Scientist: A tryptophan sits amid the helices of this site, with arginines and aspartates around it. The target is an actinomycete RNA polymerase sigma-24 subunit of the ECF subfamily, and the binder is an antibody Fv, numbered sequentially along each chain.

Target: MRVPGVEQERKEFADFYQRCRDNCLRAVLAATGDRALAEDLVAEAFARAWASWRKVSRHPAPAAWVVRTALNVRVSWWRRRRREIALDGHDLPRLDDDVRDVDQAMLAAIRRLPKRQREVIVLRVWLDLDTNTVADELGISPRTVAVHLSRATAALRAQFVPVTS

Starting antibody: VH: QVQLVESGPEMRKPGESLKISCKTSGYNFRSYYIAWVRQLPGKGLQWMGIIYHDGSDIRYHPSVQGHVTMSTDSSLTTAYLQWSSLKASDTGIYYCARFYGGGAFGMGFDSWGQGTLVTVSS VL: DIQLTQSPDSLAVSLGERATINCKSSQSLLQSDTKLDQLAWYQHKSGQPPKLLFFWAFFRRSGVSDRFSGSGSGTDFTLTIDNLQAEDVALYYCQHVGRDTSNFGQGTKLEIK

Computed backbone of the complex, before any changes:
Amino acid sequence: MRVPGVEQERKEFADFYQRCRDNCLRAVLAATGDRALAEDLVAEAFARAWASWRKVSRHPAPAAWVVRTALNVRVSWWRRRRREIALDGHDLPRLDDDVRDVDQAMLAAIRRLPKRQREVIVLRVWLDLDTNTVADELGISPRTVAVHLSRATAALRAQFVPVTS
Amino acid sequence: QVQLVESGPEMRKPGESLKISCKTSGYNFRSYYIAWVRQLPGKGLQWMGIIYHDGSDIRYHPSVQGHVTMSTDSSLTTAYLQWSSLKASDTGIYYCARFYGGGAFGMGFDSWGQGTLVTVSS
Amino acid sequence: DIQLTQSPDSLAVSLGERATINCKSSQSLLQSDTKLDQLAWYQHKSGQPPKLLFFWAFFRRSGVSDRFSGSGSGTDFTLTIDNLQAEDVALYYCQHVGRDTSNFGQGTKLEIK
């Protein structure tokens, strides 16, 4: 029995990875504020995308699928495991606060947003997905997406409004 | 650290060709557009256009459309601005800049080259 | 075709005082779904490349002094510099940051009175 097009699927996935990896990484970095964590989460999400490639390749927004998957990985379990490995005499990591690809004030501001607002703004801004596509990906209504975007923007603006003493 | 390093000053006569370069480092070239911005004598900054890292999306300001050509070489992480026939009115300073052009929500030109002086005179 | 007009063309302000620079756009720069304006501000000092100060009209970049603030929305925008310092002497530009075009205003020269 012949297995269909595995080599073609590998080429399709490699093309997808090259097109999307860096934008996905920036989105996850904006949501998490930790470069090393963001790289781990994105790598895991792409591995899961490959494992389900036939479904993911037919998804209306495969990059959104990767970002959402990365953000839903069980962070507490993975962080404890990585700490355990480091405590066994592994070299200390270098600084993780030197994120040169994304503005530091933006990272801090987005991290202060509630989770849903963060998810909506990174999908809309970094992945340029329209409101309906964001809504479908997150399983909420387009009206709810619009509310989250408005609230996220208002919260960002409030962080830069001068306060008179 | 993000760096954009432009080629050095150029002197040419009207009608000559010229190609200037913008070598980038310290970031993933394949994630950003490169913009070209010029400052003519006594004038402010003028946006000339943008180009995506693989050349798949190129936009020119109408005032330079057909007069200049933008290109890239992703293996060299370098963008180019090229004239086939210079005019004296092309004299000025030419900047390259990094632009994150993700969708309608562009975040400005966040890193700039040092500028290339181009002088075109008889 | 979006045009930006800055006012004034030049101004002189005493050290320690407030400088105000206005920018008007021929069309609204506000994105209706995100409520973000496609407007940036730059500082351009002689002999240096331009420096990005703000994007989205209000969002101050890392490393920019909090003496600077950006405000406005739609077609009318303002850059404000409080407690003016000698190092703030420069040309200032607003810019529409769009995918099709990214035109600058004509610039405003800021000097110490």
């Amino acid at each position: 029995m012949r297995v269909p097009g595995v080599e073609q699927e590998r080429k399709e996935f490699a093309d997808f990875y090259q097109r999307c990896r860096d934008n996905c990484l920036r989105a996850v970095l904006a949501a998490t504020g930790d470069r090393a964590l963001a790289e781990d989460l994105v790598a895991e999400a792409f591995a899961r995308a490959w494992a389900s490639w036939r479904k993911v390749s037919r998804h209306p927004a495969p990059a959104a699928w990767v970002v959402r998957t990365a953000l839903n990985v069980r962070v507490s379990w993975w962080r404890r495991r990585r700490r355990e490995i480091a405590l066994d005499g592994h070299d200390l990591p270098r600084l993780d606060d030197d994120v040169r690809d994304v503005d530091q004030a933006m990272l801090a501001a987005i991290r202060r947003l509630p989770k849903r607002q963060r998810e909506v703004i990174v999908l809309r801004v970094w992945l340029d997905l329209d409101t309906n596509t964001v809504a479908d990906e997150l399983g909420i209504s387009p009206r709810t997406v619009a509310v989250h975007l408005s609230r996220a923007t208002a919260a960002l603006r409030a962080q830069f409004v001068p306060v008179t003493s | 650290q993000v760096q954009l390093v432009e080629s050095g000053p150029e002197m040419r006569k009207p009608g000559e060709s010229l190609k200037i370069s913008c070598k980038t480092s310290g970031y993933n070239f394949r994630s950003y557009y490169i913009a070209w911005v010029r400052q003519l004598p006594g004038k402010g900054l003028q946006w000339m256009g943008i180009i995506y890292h693989d050349g798949s999306d190129i936009r020119y300001h109408p005032s330079v459309q057909g007069h200049v050509t933008m290109s890239t070489d992703s293996s060299l992480t370098t963008a180019y601005l090229q004239w086939s026939s210079l005019k004296a009115s092309d004299t000025g300073i030419y900047y390259c800049a990094r632009f994150y052009g993700g969708g309608a929500f562009g975040m400005g030109f966040d890193s700039w080259g040092q500028g290339t002086l181009v002088t075109v005179s008889s | 075709d979006i045009q930006l007009t800055q006012s004034p063309d030049s101004l002189a302000v005493s050290l320690g005082e407030r400088a105000t620079i206005n920018c008007k756009s021929s069309q609204s720069l506000l994105q209706s779904d995100t409520k973000l304006d496609q407007l940036a501000w730059y500082q351009h000092k002689s002999g240096q490349p331009p420096k990005l100060l703000f994007f989205w009209a209000f969002f101050r970049r890392s490393g920019v002094s909090d003496r600077f603030s950006g405000s406005g929305s739609g077609t009318d925008f303002t850059l404000t510099i409080d407690n003016l310092q000698a190092e703030d002497v420069a040309l200032y530009y607003c810019q529409h940051v769009g995918r099709d075009t990214s035109n600058f205003g004509q610039g405003t020269k800021l000097e110490i009175k």

Colleague: The structures and outcomes here are all computed, with no experiment behind them. Each mutant is compared with the template, the best design so far.

Scientist: What does heavy tyrosine 32 to isoleucine do?

Colleague: This CDR-H1 tyrosine hydrogen-bonds to target Asp101. The mutation is predicted to be tolerated, with no gain, so the template stays. Isoleucine makes no lasting contact, suggesting that the bond matters little in this pose.

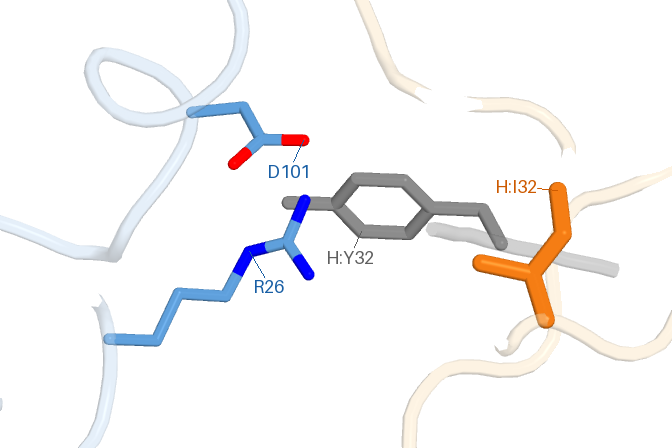
Heavy tyrosine 32 to isoleucine near target Arg26 and Asp101, with the old side chain gray, the new one orange and target residues blue. Only one of the repeated predictions is pictured each time, with dashes for its possible hydrogen bonds; the text follows the consensus of the predictions, so the two can differ.

Scientist: And light lysine 35 to phenylalanine, in CDR-L1?

Colleague: The lysine lies against target Ser150 and Thr153, and its backbone bonds to target Arg157. Predicted affinity is higher, making this the template. Phenylalanine keeps the first two contacts and adds target Leu149, though the backbone bond goes and heavy Met107 loosens from target Met106. A ring probably suits this uncharged stretch of helix better than a charged tip.

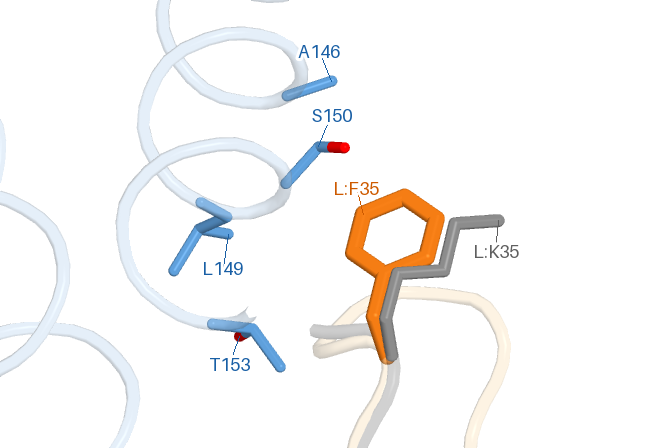
Light lysine 35 to phenylalanine, with target Leu149, Ser150 and Thr153.

Scientist: What about heavy methionine 107 to lysine?

Colleague: That CDR-H3 methionine only grazes target Met106 and Val125. The mutation is predicted to boost binding and is carried forward. Lysine forms a salt bridge with target Asp101, replacing the one from heavy Arg98. The pose shifts too: heavy Gly103 bonds to target Asp128 through its backbone, light Leu36 meets target Val125, and heavy Asn28 leaves target Asp22. The gain may reflect both the charge pairing and the new fit.

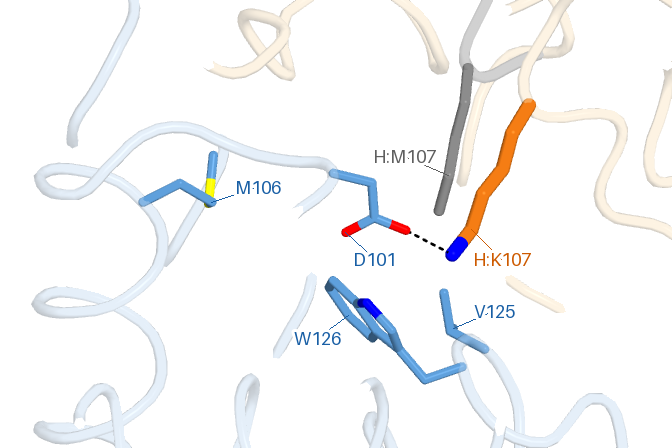
Heavy methionine 107 to lysine, with target Asp101, Met106, Val125 and Trp126.

Scientist: How does light phenylalanine 58 to methionine fare?

Colleague: The ring, in CDR-L2, rests against target Met106, Leu156, Arg157 and Phe160. This mutant is predicted to bind far more weakly and is dropped. Methionine retains only Leu156 and Arg157, so a slender chain seems unable to span this largely hydrophobic patch.

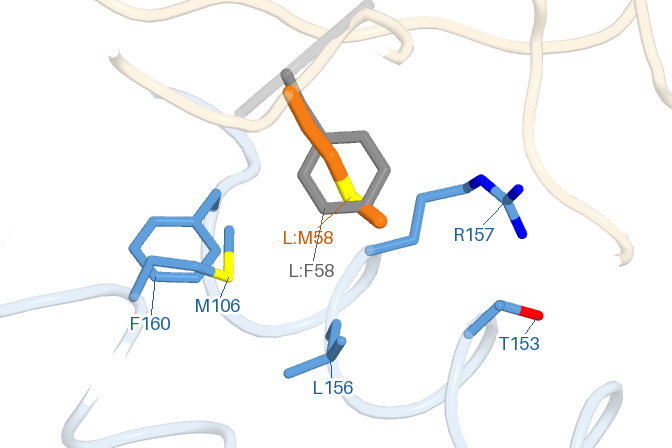
Light phenylalanine 58 to methionine, with target Met106, Leu156, Arg157 and Phe160.

Scientist: Suppose we change light aspartate 33 to tyrosine?

Colleague: This CDR-L1 aspartate makes a salt bridge with target Arg124. The swap is expected to hurt, so aspartate stays. Tyrosine leans on that arginine and bonds to it through the backbone, which apparently cannot make up for the lost charge pair.

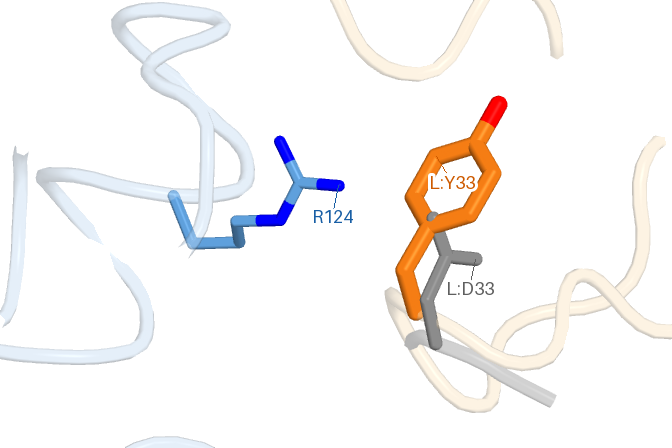
Light aspartate 33 to tyrosine, with target Arg124.

Scientist: What happens with heavy tyrosine 100 to leucine?

Colleague: In the template, this CDR-H3 tyrosine contacts target Asp128. Leucine is predicted to be advantageous, and we keep it. It settles against target Arg26, while heavy Ser31 and Tyr32 gain hydrogen bonds to the target's Gln18 backbone and Asp22, respectively. Light Phe59 also reaches target Leu156. The smaller side chain may let neighboring loops seat better.

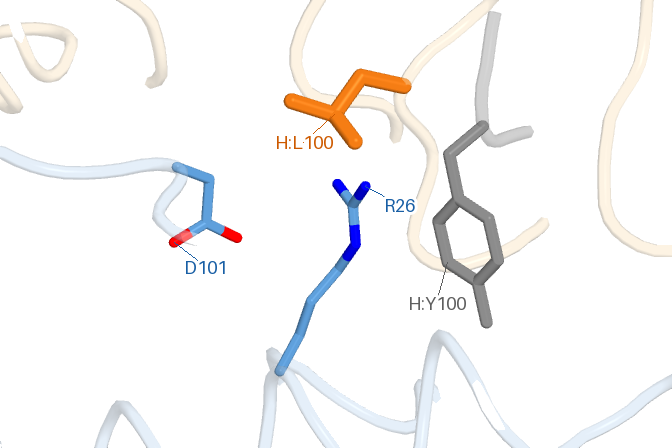
Heavy tyrosine 100 to leucine, with target Arg26 and Asp101 and the old binder laid onto the new pose.

Scientist: And light leucine 30 to glutamate?

Colleague: The leucine, in CDR-L1, just brushes target Arg157. Predicted affinity is lower, and the template stands. Glutamate finds no stable partner despite the nearby arginine, although light Thr34 gains a backbone bond to target Thr153. The contacts don't really explain the loss.

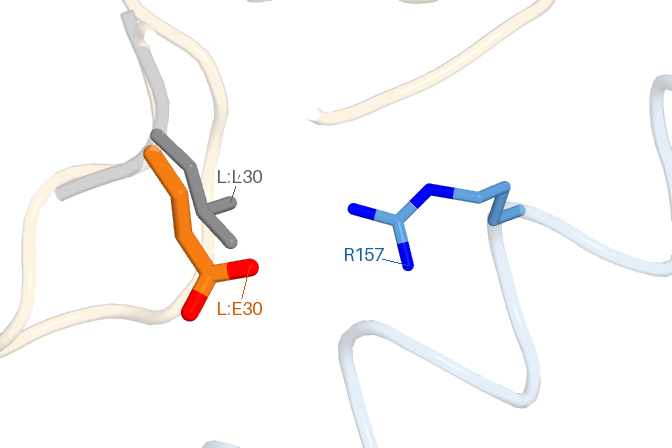
Light leucine 30 to glutamate, with target Arg157.

Scientist: What about heavy phenylalanine 105 to histidine, in CDR-H3?

Colleague: The phenylalanine has only a glancing contact with target Asp128. Histidine is predicted to diminish binding and is set aside. It skims target Arg124 and Asp128. Perhaps its polar ring gives up water without gaining a bond, but such faint contacts leave the cause unclear.

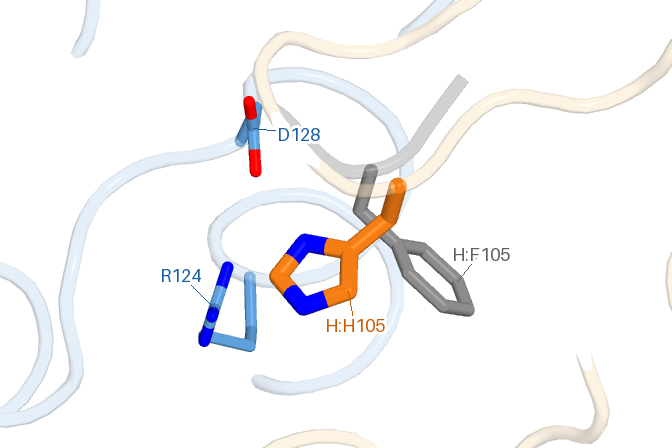
Heavy phenylalanine 105 to histidine, with target Arg124 and Asp128.

Scientist: Take these together: heavy glycine 26 to arginine, light threonine 34 to alanine, light phenylalanine 58 to tryptophan and light serine 62 to threonine.

Colleague: The glycine, in CDR-H1, has no regular partner. On the target, the threonine touches Arg124, the phenylalanine Met106, Leu156 and Arg157, and the serine Arg100. The combination is predicted to bind more tightly and becomes the template.

Tryptophan keeps the phenylalanine's partners and extends to target Phe160 and Val161. Alanine meets target Leu149, the new threonine stays by target Arg100, and the new arginine hovers at the edge of target Asp96 and Asp97. Heavy Arg98 gains a salt bridge with target Asp97, while light Asp37 loses one with target Arg157. Broader hydrophobic coverage is a plausible contributor, but no mutation can be credited alone.

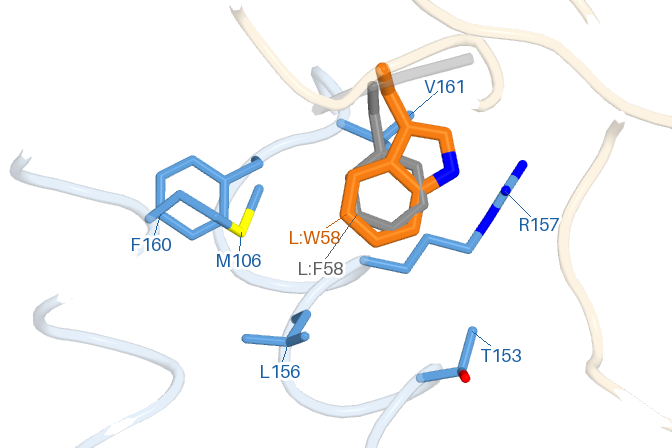
Light phenylalanine 58 to tryptophan, with target Met106, Leu156, Arg157, Phe160 and Val161.

Scientist: Next door, what does light phenylalanine 59 to arginine do?

Colleague: This ring nestles against target Val102, Met106 and Leu156. The mutation is predicted to be severely damaging and is discarded. The complex has no reliable pose, so new contacts can't be described. Putting a charge among those nonpolar side chains is probably costly.

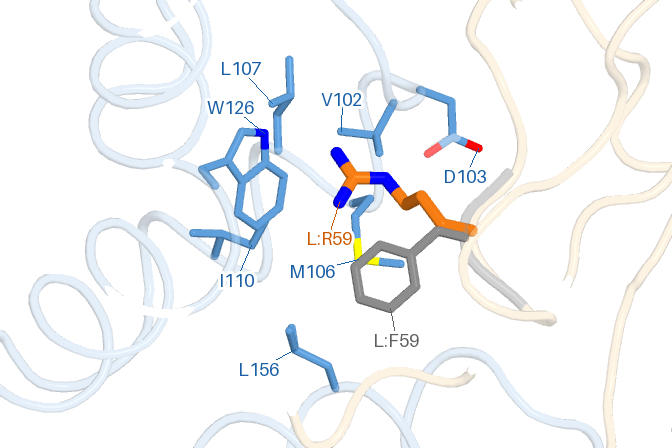
Light phenylalanine 59 to arginine, laid onto the earlier design's pose, with target Val102, Met106 and Leu156.

Scientist: And heavy tyrosine 32 to glutamate?

Colleague: The tyrosine now lies against target Asp22 and Arg26, hydrogen-bonding to both. Predicted affinity is much lower, so we keep it. Glutamate forms a salt bridge with that arginine but loses Asp22, which it may repel, and heavy Arg98 loses its bridge to target Asp97. Isoleucine is tolerated in the starting pose, but this tyrosine seems to have acquired a larger role.

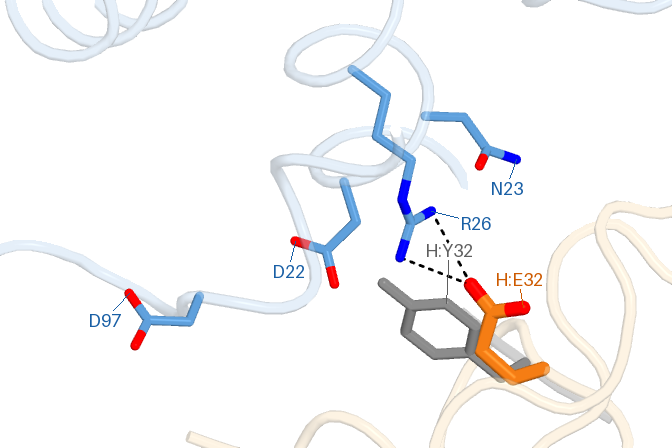
Heavy tyrosine 32 to glutamate, with target Asp22, Arg26 and Asp97.

Scientist: How about light tryptophan 56 to isoleucine?

Colleague: This CDR-L2 tryptophan covers target Val125 and Trp126. Predicted binding is about the same, and the template is unchanged. Isoleucine hardly reaches Val125, but light Phe59 picks up Trp126 and light Asp33 bonds to target Thr131, which may compensate.

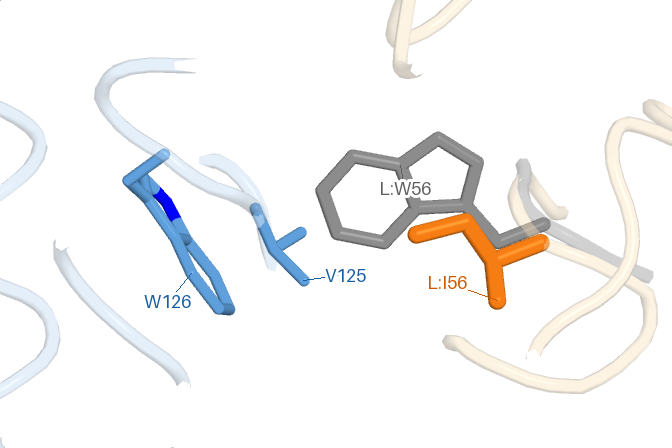
Light tryptophan 56 to isoleucine, with target Val125 and Trp126.

Scientist: What of light phenylalanine 55 to leucine, in the framework?

Colleague: Its ring presses against target Asp101 and Val102. This is expected to hurt badly, so phenylalanine remains. Leucine holds neither contact and the pose shifts: heavy Asn28 and Ser31 move from target Gln18 to Asp22, and heavy Tyr32 loses its bond to that aspartate. The ring may brace the whole arrangement.

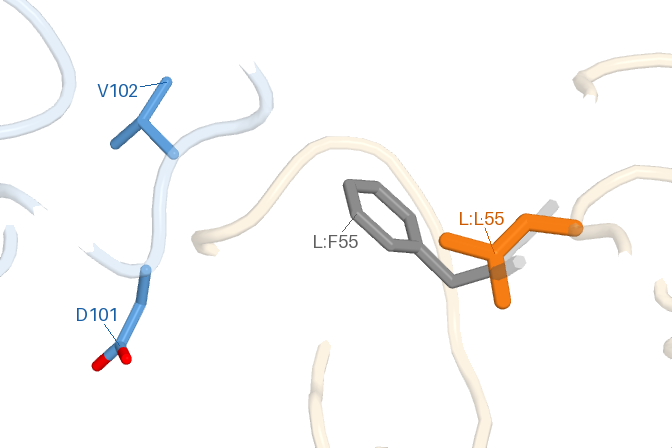
Light phenylalanine 55 to leucine, with target Asp101 and Val102.

Scientist: And heavy asparagine 28 to aspartate?

Colleague: This CDR-H1 asparagine sits against target Gln18 and bonds to its backbone. The mutant is predicted to bind more weakly and isn't kept. Aspartate only skirts target Gln18 and Asp22. It lacks the amide's hydrogen-bond donor and brings like charges together, either of which could explain the loss.

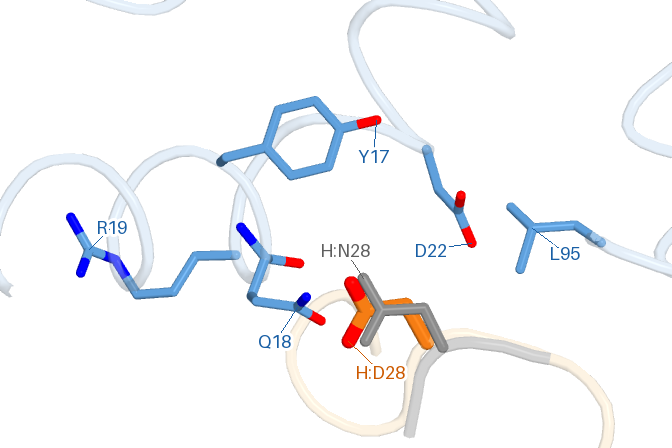
Heavy asparagine 28 to aspartate, with target Gln18 and Asp22.

Scientist: Which design comes out best overall?

Colleague: The template with heavy Arg26, Leu100 and Lys107 and light Ala34, Phe35, Trp58 and Thr62. Its predicted affinity is far higher than the starting antibody's, and its modelled interface is confident.

Best design: VH: QVQLVESGPEMRKPGESLKISCKTSRYNFRSYYIAWVRQLPGKGLQWMGIIYHDGSDIRYHPSVQGHVTMSTDSSLTTAYLQWSSLKASDTGIYYCARFLGGGAFGKGFDSWGQGTLVTVSS VL: DIQLTQSPDSLAVSLGERATINCKSSQSLLQSDAFLDQLAWYQHKSGQPPKLLFFWAWFRRTGVSDRFSGSGSGTDFTLTIDNLQAEDVALYYCQHVGRDTSNFGQGTKLEIK

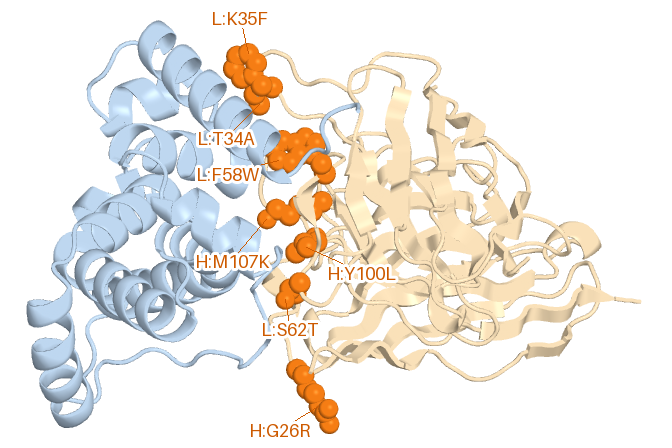
The whole final complex, with the target pale blue, the binder pale orange and side chains that differ from the start as orange spheres.

Scientist: So what does this target want from a binder?

Colleague: The predictions favor aromatic rings at light 55, 58 and 59, covering the target surface from Val102 and Met106 to Leu156 and Phe160, and another at light 35 by target Ser150 and Thr153. Light 56 is more forgiving. They favor opposite charges that actually meet: heavy Lys107 with target Asp101, and light Asp33 with target Arg124. Around target Gln18, Asp22 and Arg26, they prefer neutral hydrogen-bonders at heavy 28 and 32, with a compact leucine at heavy 100.

They argue against trading the ring at light 55 or 58 for a slimmer chain, putting charge at light 59, or placing acids near target Asp22. Light 30 and heavy 105 also seem better left nonpolar, despite their sparse contacts.